User: A lone glutamate interrupts a mostly nonpolar strand in this target, a THUMP-like domain-containing protein from Actinomycetes. What does a nanobody need to sit on that surface?

The target is: MAQREARLPWARRFVVTEAMPFNVKRLRAALRDRGVGRLTVKKRGVSIEPDQLRRQLRLKGDASATCVLTRAGSTQVALLVSGP

The starting nanobody is: EVQLLESGGGLVQPGGSLRLSCAASGRTSFILALGWFRQAPGKGREFVATIGLSSGNKYYGDSVKGRFTISRDNSKNTAYLQMNSLRAEDTAVYYCAAVVLRESYELDFGVTYYWGQGTQVTVSS

Modelled complex:
């Protein structure tokens, strides 16, 4: 996997750790396998509502994660991201 | 700027096996995942499998789970799809797909799919 760095003076480093076609069941399984109970949802070019998605995921656990929902052509993609 | 070279398709009897390969070239350092989609005549494109190139985590479509296995060789930027217990319903053109990062400014990640030209898999008695 390639790591990406922001070029701004105050930029935070974020690493994309997973990429999958978006599917609620698939995303739930991936997050539960990591023990994630708190999910920050960011979106880019999709109409998915973050609060509704979090309710559908019904996550339990002590870990936190960030998910970016994005679009590549007609395919919606979920990215899991780690960083400071 | 990413090119995908697919191989391994063909004609096989029901219950048989095939192994597909997908080798990526070009700006491969931005590839997040490799995988396959398939398209049967008159049907839409169906997700088959994907593997993260950093994590190694694997994800499958419901119709192939338990029968297909995706794997990778990062030294060659190549993914493999082992297709076992093939059925007539698996007949399709299989397209390798690469998910490529285009933007990495804060959390505004843009991605693009690159596609292979497809390889025909035919399961017929």
């Amino acid at each position: 996997m390639a790591q990406r760095e922001a070029r701004l003076p105050w930029a935070r480093r974020f690493v994309v750790t997973e990429a999958m076609p978006f599917n609620v069941k698939r995303l739930r399984a991936a997050l539960r396998d990591r023990g994630v109970g708190r999910l920050t949802v960011k979106k880019r070019g999709v109409s998915i509502e973050p609060d509704q998605l979090r309710r559908q995921l019904r996550l339990k656990g002590d870990a936190s994660a960030t998910c970016v929902l994005t679009r590549a052509g007609s395919t919606q993609v979920a990215l899991l991201v780690s960083g400071p | 700027e990413v090119q995908l070279l697919e191989s391994g398709g063909g004609l096989v009897q029901p219950g048989g096996s095939l192994r597909l390969s997908c080798a990526a070239s070009g700006r491969t350092s931005f590839i997040l995942a490799l995988g396959w989609f398939r398209q049967a005549p008159g049907k839409g494109r169906e997700f088959v499998a994907t593997i993260g190139l950093s994590s190694g985590n694997k994800y499958y479509g419901d119709s192939v789970k338990g029968r297909f296995t995706i794997s990778r060789d990062n030294s060659k930027n190549t993914a493999y799809l082992q297709m076992n217990s093939l059925r007539a319903e698996d007949t399709a053109v299989y397209y390798c797909a690469a998910v490529v990062l285009r933007e990495s400014y804060e959390l505004d990640f843009g991605v693009t799919y690159y596609w292979g030209q497809g390889t025909q898999v035919t399961v017929s008695s």

Model: We can follow the swaps, comparing each step with the running best. All structures and binding outcomes here are predictions, with no experiment behind them. Numbering runs sequentially along each chain, without an antibody scheme.

User: What about S104G, in the binder's CDR3?

Model: The starting design has no reliable pose, so S104 has no known partners. Computed binding goes up, and this becomes the running best. G104 makes no steady contact, so the benefit may come from the backbone freedom of glycine.

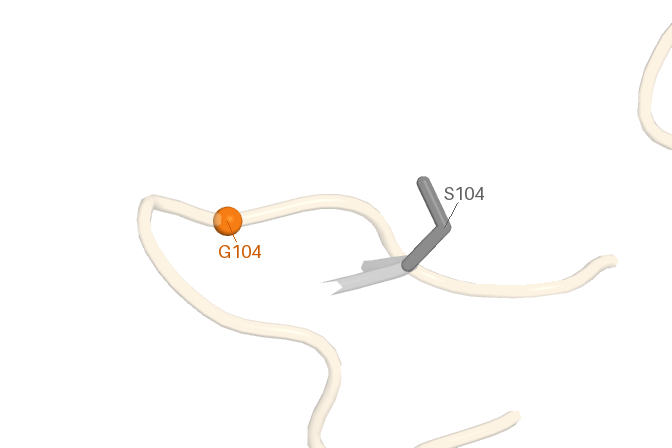
S104G with no target residue near enough to draw; close-ups show old side chains in gray, new ones in orange and target residues in blue. Throughout, dashed lines are the polar contacts of just the one model drawn; the text goes by what most predictions agree on, which may be fewer bonds.

User: And D108G/V111P?

Model: Binder D108 has a salt bridge and a backbone hydrogen bond with target R44, while V111 rests against target A72, V77 and L79. Predicted binding falls sharply, leaving no credible pose, and the pair is dropped. The lost charge or proline's backbone constraint could be responsible.

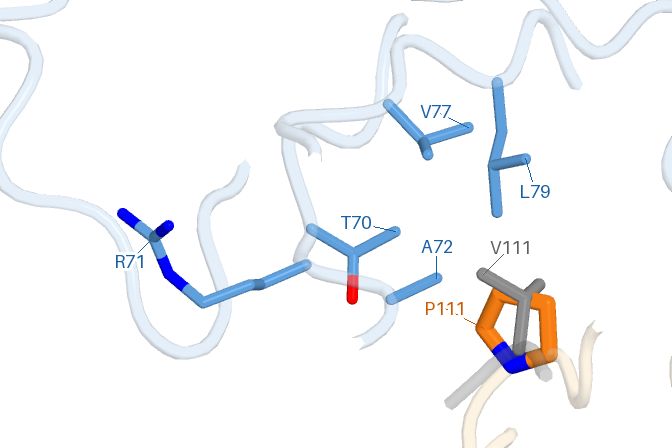
V111P beside target T70, R71, A72, V77 and L79.

User: Suppose V111P comes with Y113F instead?

Model: Binder Y113 lies against target A72 and T75, beside V111's patch. This is predicted to weaken binding, again without a settled pose. Proline is the shared suspect, though it is never tried alone.

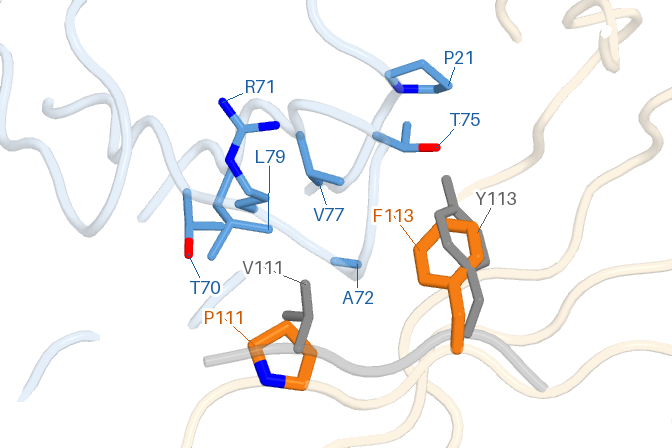
V111P/Y113F near target P21, A72, T75, V77 and L79.

User: What about D108G/G110K?

Model: D108 holds target R44, and binder G110 grazes R44 and T70. The pair is predicted to be harmless but no improvement, so it is not kept. G108 only brushes target R7, K110 finds no steady partner, and binder F109 loses contacts with V16 and T70. Binder L107 now meets R44, and binder R102 no longer sits near that like charge, which may offset the lost salt bridge.

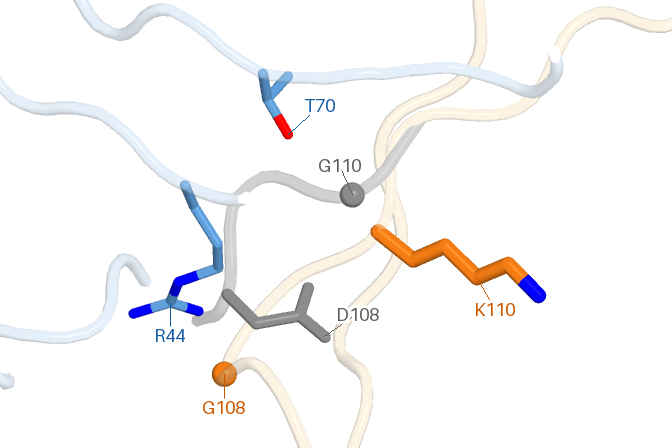
D108G/G110K with target R44 and T70.

User: How does L107Q/F109E fare?

Model: Binder L107 has no steady partner, but F109 nestles among target F14, V16, V68, L79 and V81 and hydrogen-bonds through the backbone to T70. Computed binding goes down steeply, and no dependable pose remains. A charge in that oily patch is the likely problem, although the glutamine may contribute.

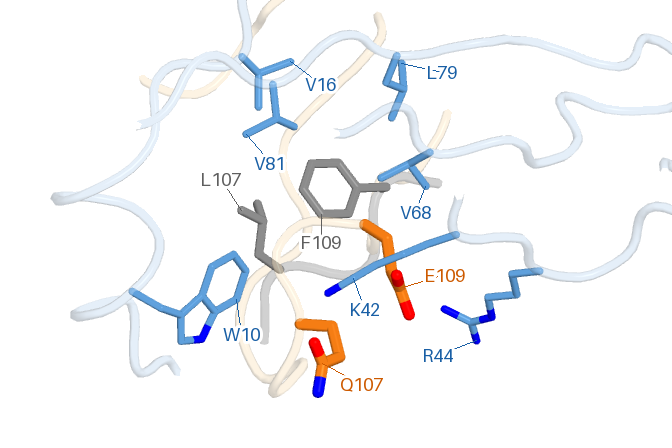
L107Q/F109E near target V16, K42, R44, V68, L79 and V81.

User: Then F109I, which stays hydrophobic?

Model: It replaces the same ring among those five nonpolar residues. The swap is predicted to be very harmful, with no trustworthy pose. In this version of the loop, the smaller, branched side chain probably cannot replace the ring's broad contact.

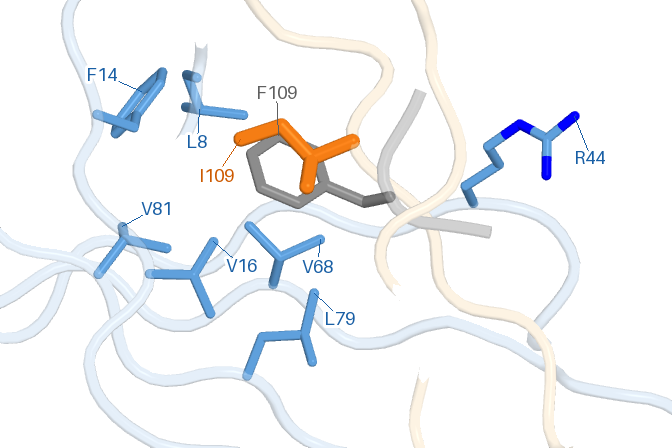
F109I among target F14, V16, V68, L79 and V81.

User: What happens with I31M/G52N/G110K?

Model: Binder I31 in CDR1 and G52 in CDR2 have no steady contacts, and G110 skims target R44 and T70. Computed binding goes up greatly, making this the running best. N52 lies against target E18, the strand's glutamate, and hydrogen-bonds to the backbone of A19. M31 stays unengaged, K110 meets R44 despite their like charges, and V111 leaves A72. The asparagine's new bond is a plausible cause, but no variant isolates it.

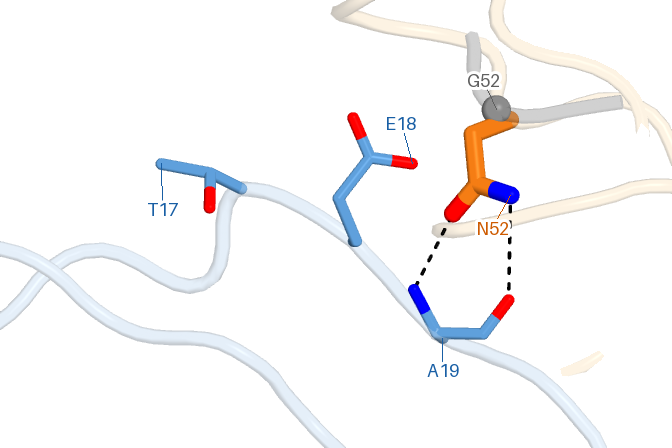
G52N beside target T17, E18 and A19.

User: And N57V/T112D?

Model: Binder N57 touches and hydrogen-bonds to target E18, while T112 just reaches A72. The pair is predicted to weaken binding severely, and the pose becomes uncertain. Valine's side chain cannot donate a hydrogen bond, and aspartate brings charge near a nonpolar residue; either could matter.

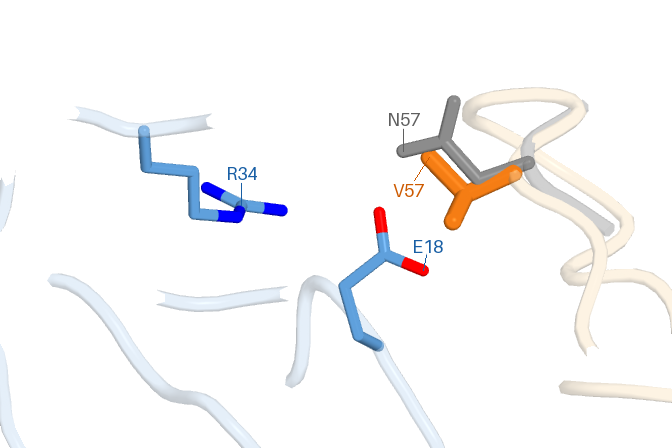
N57V with target E18 and R34.

User: What of N57T/E106R/Y113H?

Model: Besides N57's bond to E18, this involves binder E106, lightly touching target R7 and F14, and Y113, on A72 and T75. Computed binding goes far down, with no clear pose. Reversing a charge near a target arginine may be costly, but the three effects cannot be separated.

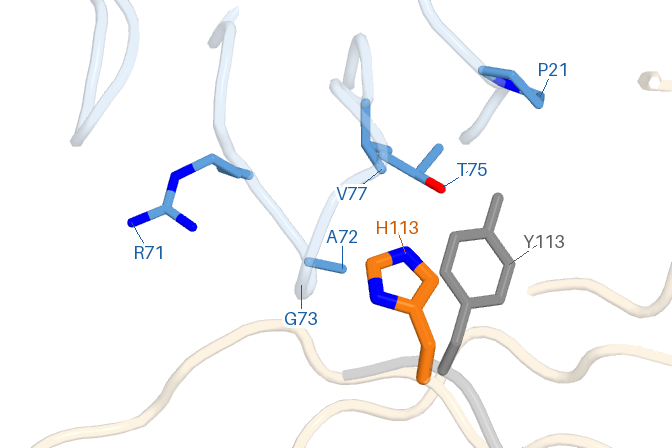
Y113H near target P21, A72, T75 and V77.

User: How about V99L/L107D?

Model: Binder V99 grazes target A19, and L107 by now leans on F14, K42, T66 and V68. The pair is predicted to be helpful and is carried forward. L99 lightly touches A19, A72 and V77, and D107 brushes R7, L8 and P9. Binder Y59 loses A30, F109 loses its bond to T70, and K110 stops pressing on R44. An acid may suit this arginine-rich surface, but the contacts don't clearly explain the gain.

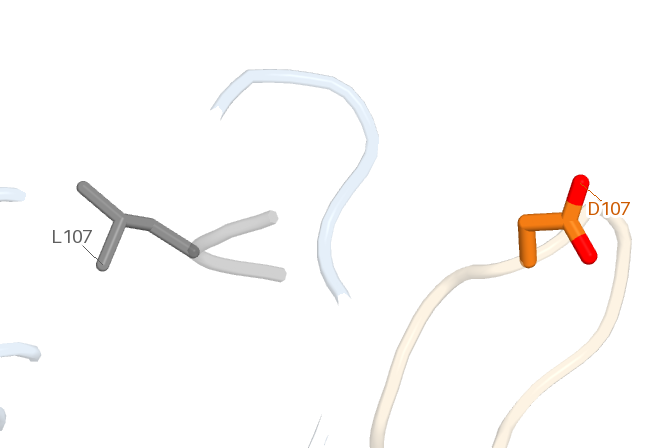
L107D, with no target residue close enough to draw.

User: What does L32W/S54A/Y113G do?

Model: Binder L32 contacts target R4, V16 and A19, S54 has no steady partner, and Y113 covers A72 and T75. Predicted binding drops a long way, with no convincing pose. Tryptophan may crowd the strand, while glycine gives up the ring's contacts.

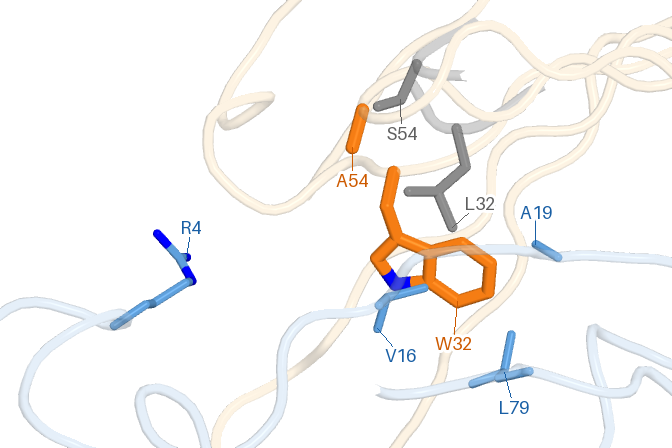
L32W/S54A with target R4, V16, A19 and L79.

User: And N52I/Y113P?

Model: Binder N52 sits against target E18 and A19, bonding to the latter's backbone, and Y113 is still on A72 and T75. These swaps are predicted to be very harmful, and no pose is well defined. Isoleucine cannot make that side-chain bond, and proline may distort the loop's base.

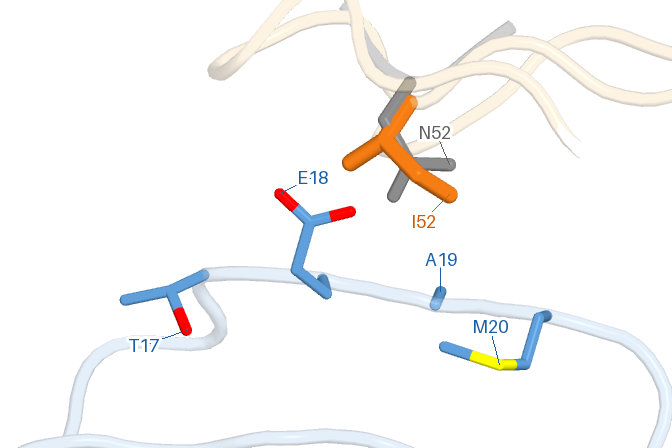
N52I beside target T17, E18, A19 and M20.

User: What about Y113W alone?

Model: It enlarges the ring lying on target A72 and T75. Computed binding goes down. W113 touches P21, A72 and V77 and hydrogen-bonds to T75, but binder N52 loses its bond to A19. The bulkier ring may nudge the binder, gaining locally at a cost to CDR2.

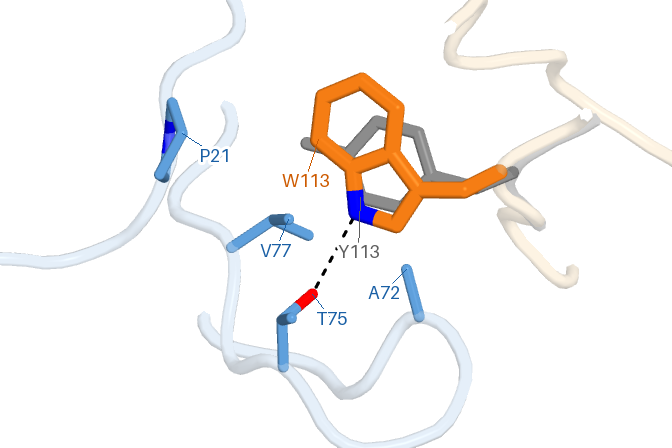
Y113W among target P21, A72, T75 and V77.

User: How does L32M/Y59N/L101V come out?

Model: Binder L32 touches target R4, V16 and A19, and L101 touches A6. Y59 hydrogen-bonds to E18 and lies against M20 and R26. The trio is predicted to weaken binding greatly, and the pose shifts. M32 meets V16, T17 and E18, V101 meets L79, and N59 retains only R26. Binder D107 gains a salt bridge with K42, but D108 loses its bridge with R44, and N52 its bond to A19. Loosening CDR2's hold around E18 may be the main cost.

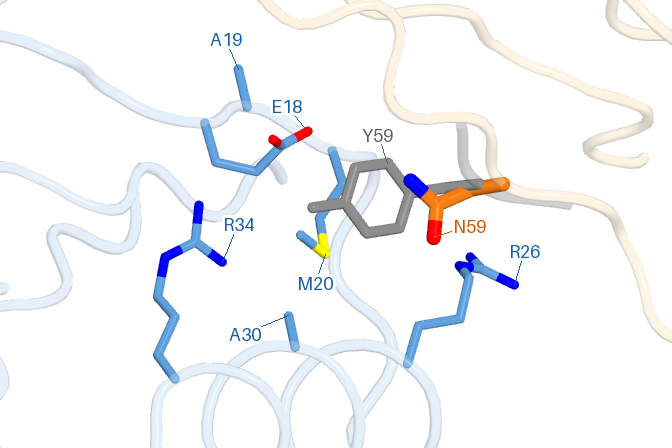
Y59N near target E18, M20 and R26.

User: What about E103S/F109I?

Model: Binder E103 has no steady contact, and F109 now touches target L8, V68 and L79. Computed binding goes up, giving a new running best. S103 remains unengaged and I109 keeps only L79. However, binder L101 gains V16, Y105 gains A11, and G104 forms a backbone-to-backbone hydrogen bond with F14. F109I was predicted to be very harmful earlier, so context matters: E103S or the intervening swaps may let the loop settle differently and rely less on the ring.

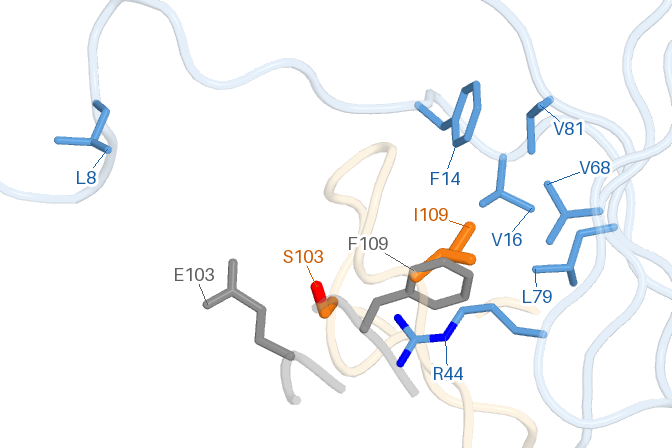
E103S/F109I with target L8, F14, V16, V68 and L79.

User: And L32F?

Model: Binder L32 currently rests on target V16 alone. The swap is predicted to weaken binding drastically, leaving no reliable pose. The space may be too tight for an aromatic ring.

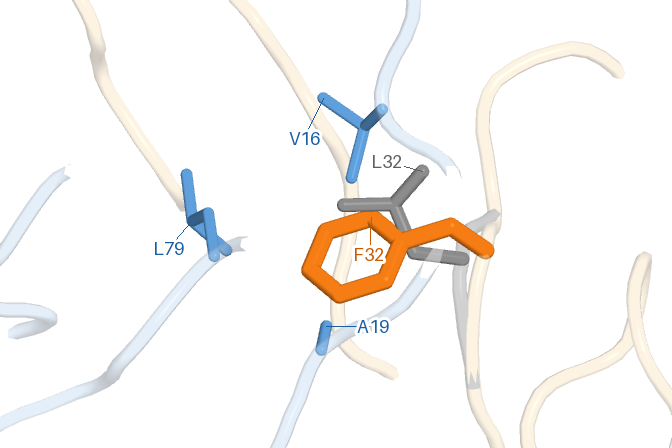
L32F near target V16, A19 and L79.

User: What comes of Y105D/T112W/Y113V?

Model: Binder Y105 lies along target A11 and R13, T112 grazes A72, and Y113 covers A72 and T75. Computed binding goes down heavily, without a credible pose. Removing two contacting rings could explain it, as could the added bulk at 112.

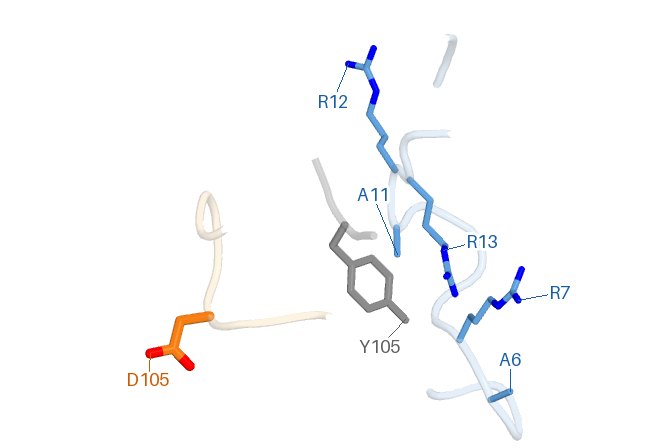
Y105D near target A11, R12 and R13.

User: What if the swap is L32V?

Model: That shortens the binder side chain touching target V16. It is predicted to be harmful. V32 still reaches V16 and binder Y113 gains V77, but E106 loses a salt bridge with target R12, D107 loses a backbone hydrogen bond to R44, and K110 moves against R44's like charge. Leucine's shape may help position CDR3.

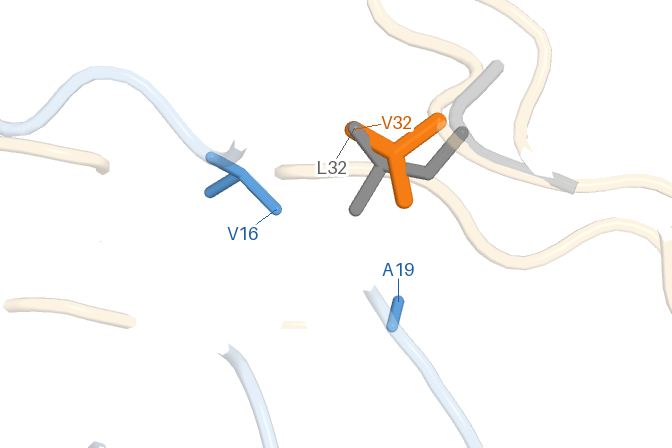
L32V with target V16 and A19.

User: And Y59F/V111T?

Model: Binder Y59 bonds to target E18 and touches M20 and R26, while V111 contacts L79. Computed binding goes down by a wide margin. F59 touches all three of tyrosine's partners but makes no hydrogen bond, and T111 trades L79 for a bond to the backbone of R71. Binder N52 loses its E18 contact and A19 bond, and L101 loses V16. The missing hydroxyl is a likely contributor, though the threonine may share the blame.

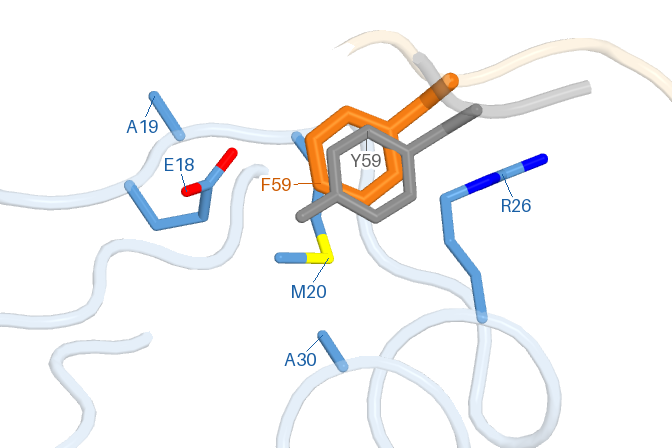
Y59F beside target E18, M20 and R26.

User: Which design is best overall, then?

Model: The one reached with E103S/F109I, which also carries I31M, G52N, V99L, S104G, L107D and G110K. Its predicted binding is far stronger than the start's, and its modelled interface is confident.

Its sequence is: EVQLLESGGGLVQPGGSLRLSCAASGRTSFMLALGWFRQAPGKGREFVATINLSSGNKYYGDSVKGRFTISRDNSKNTAYLQMNSLRAEDTAVYYCAALVLRSGYEDDIKVTYYWGQGTQVTVSS

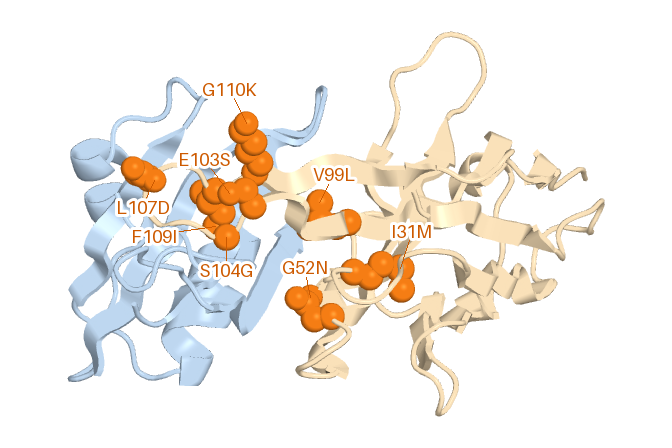
The final complex, with the target pale blue, the binder pale orange and side chains that differ from the start as orange spheres.

User: So what does this target want from a binder?

Model: The predictions favor polar side chains around target E18. Binder S55, N57 and Y59 hydrogen-bond to it, while N52 bonds to the backbone of A19. On the arginine-rich side they favor acids, with binder E106 pairing with target R12 and D108 with R44, although the D108 bridge was dispensable in one pairing. Glycine at binder 104 bonds to the backbone of target F14, and Y105 lies along A11 and R13.

The nonpolar surface appears to need well-fitted side chains: binder L32 and L101 on target V16, I109 and V111 on L79, and Y113 on A72 and T75. Framework F37 adds contact with target T75, and F47 with P21 and R26.

The predictions most directly disfavor phenylalanine or valine at binder 32 and tryptophan at 113. From combined swaps, they also argue against removing the hydrogen-bond donors at 52, 57 and 59, placing proline at 111 or 113, or putting a charge at 109. Which hydrophobic residue suits 109 seems to depend on the rest of the binder.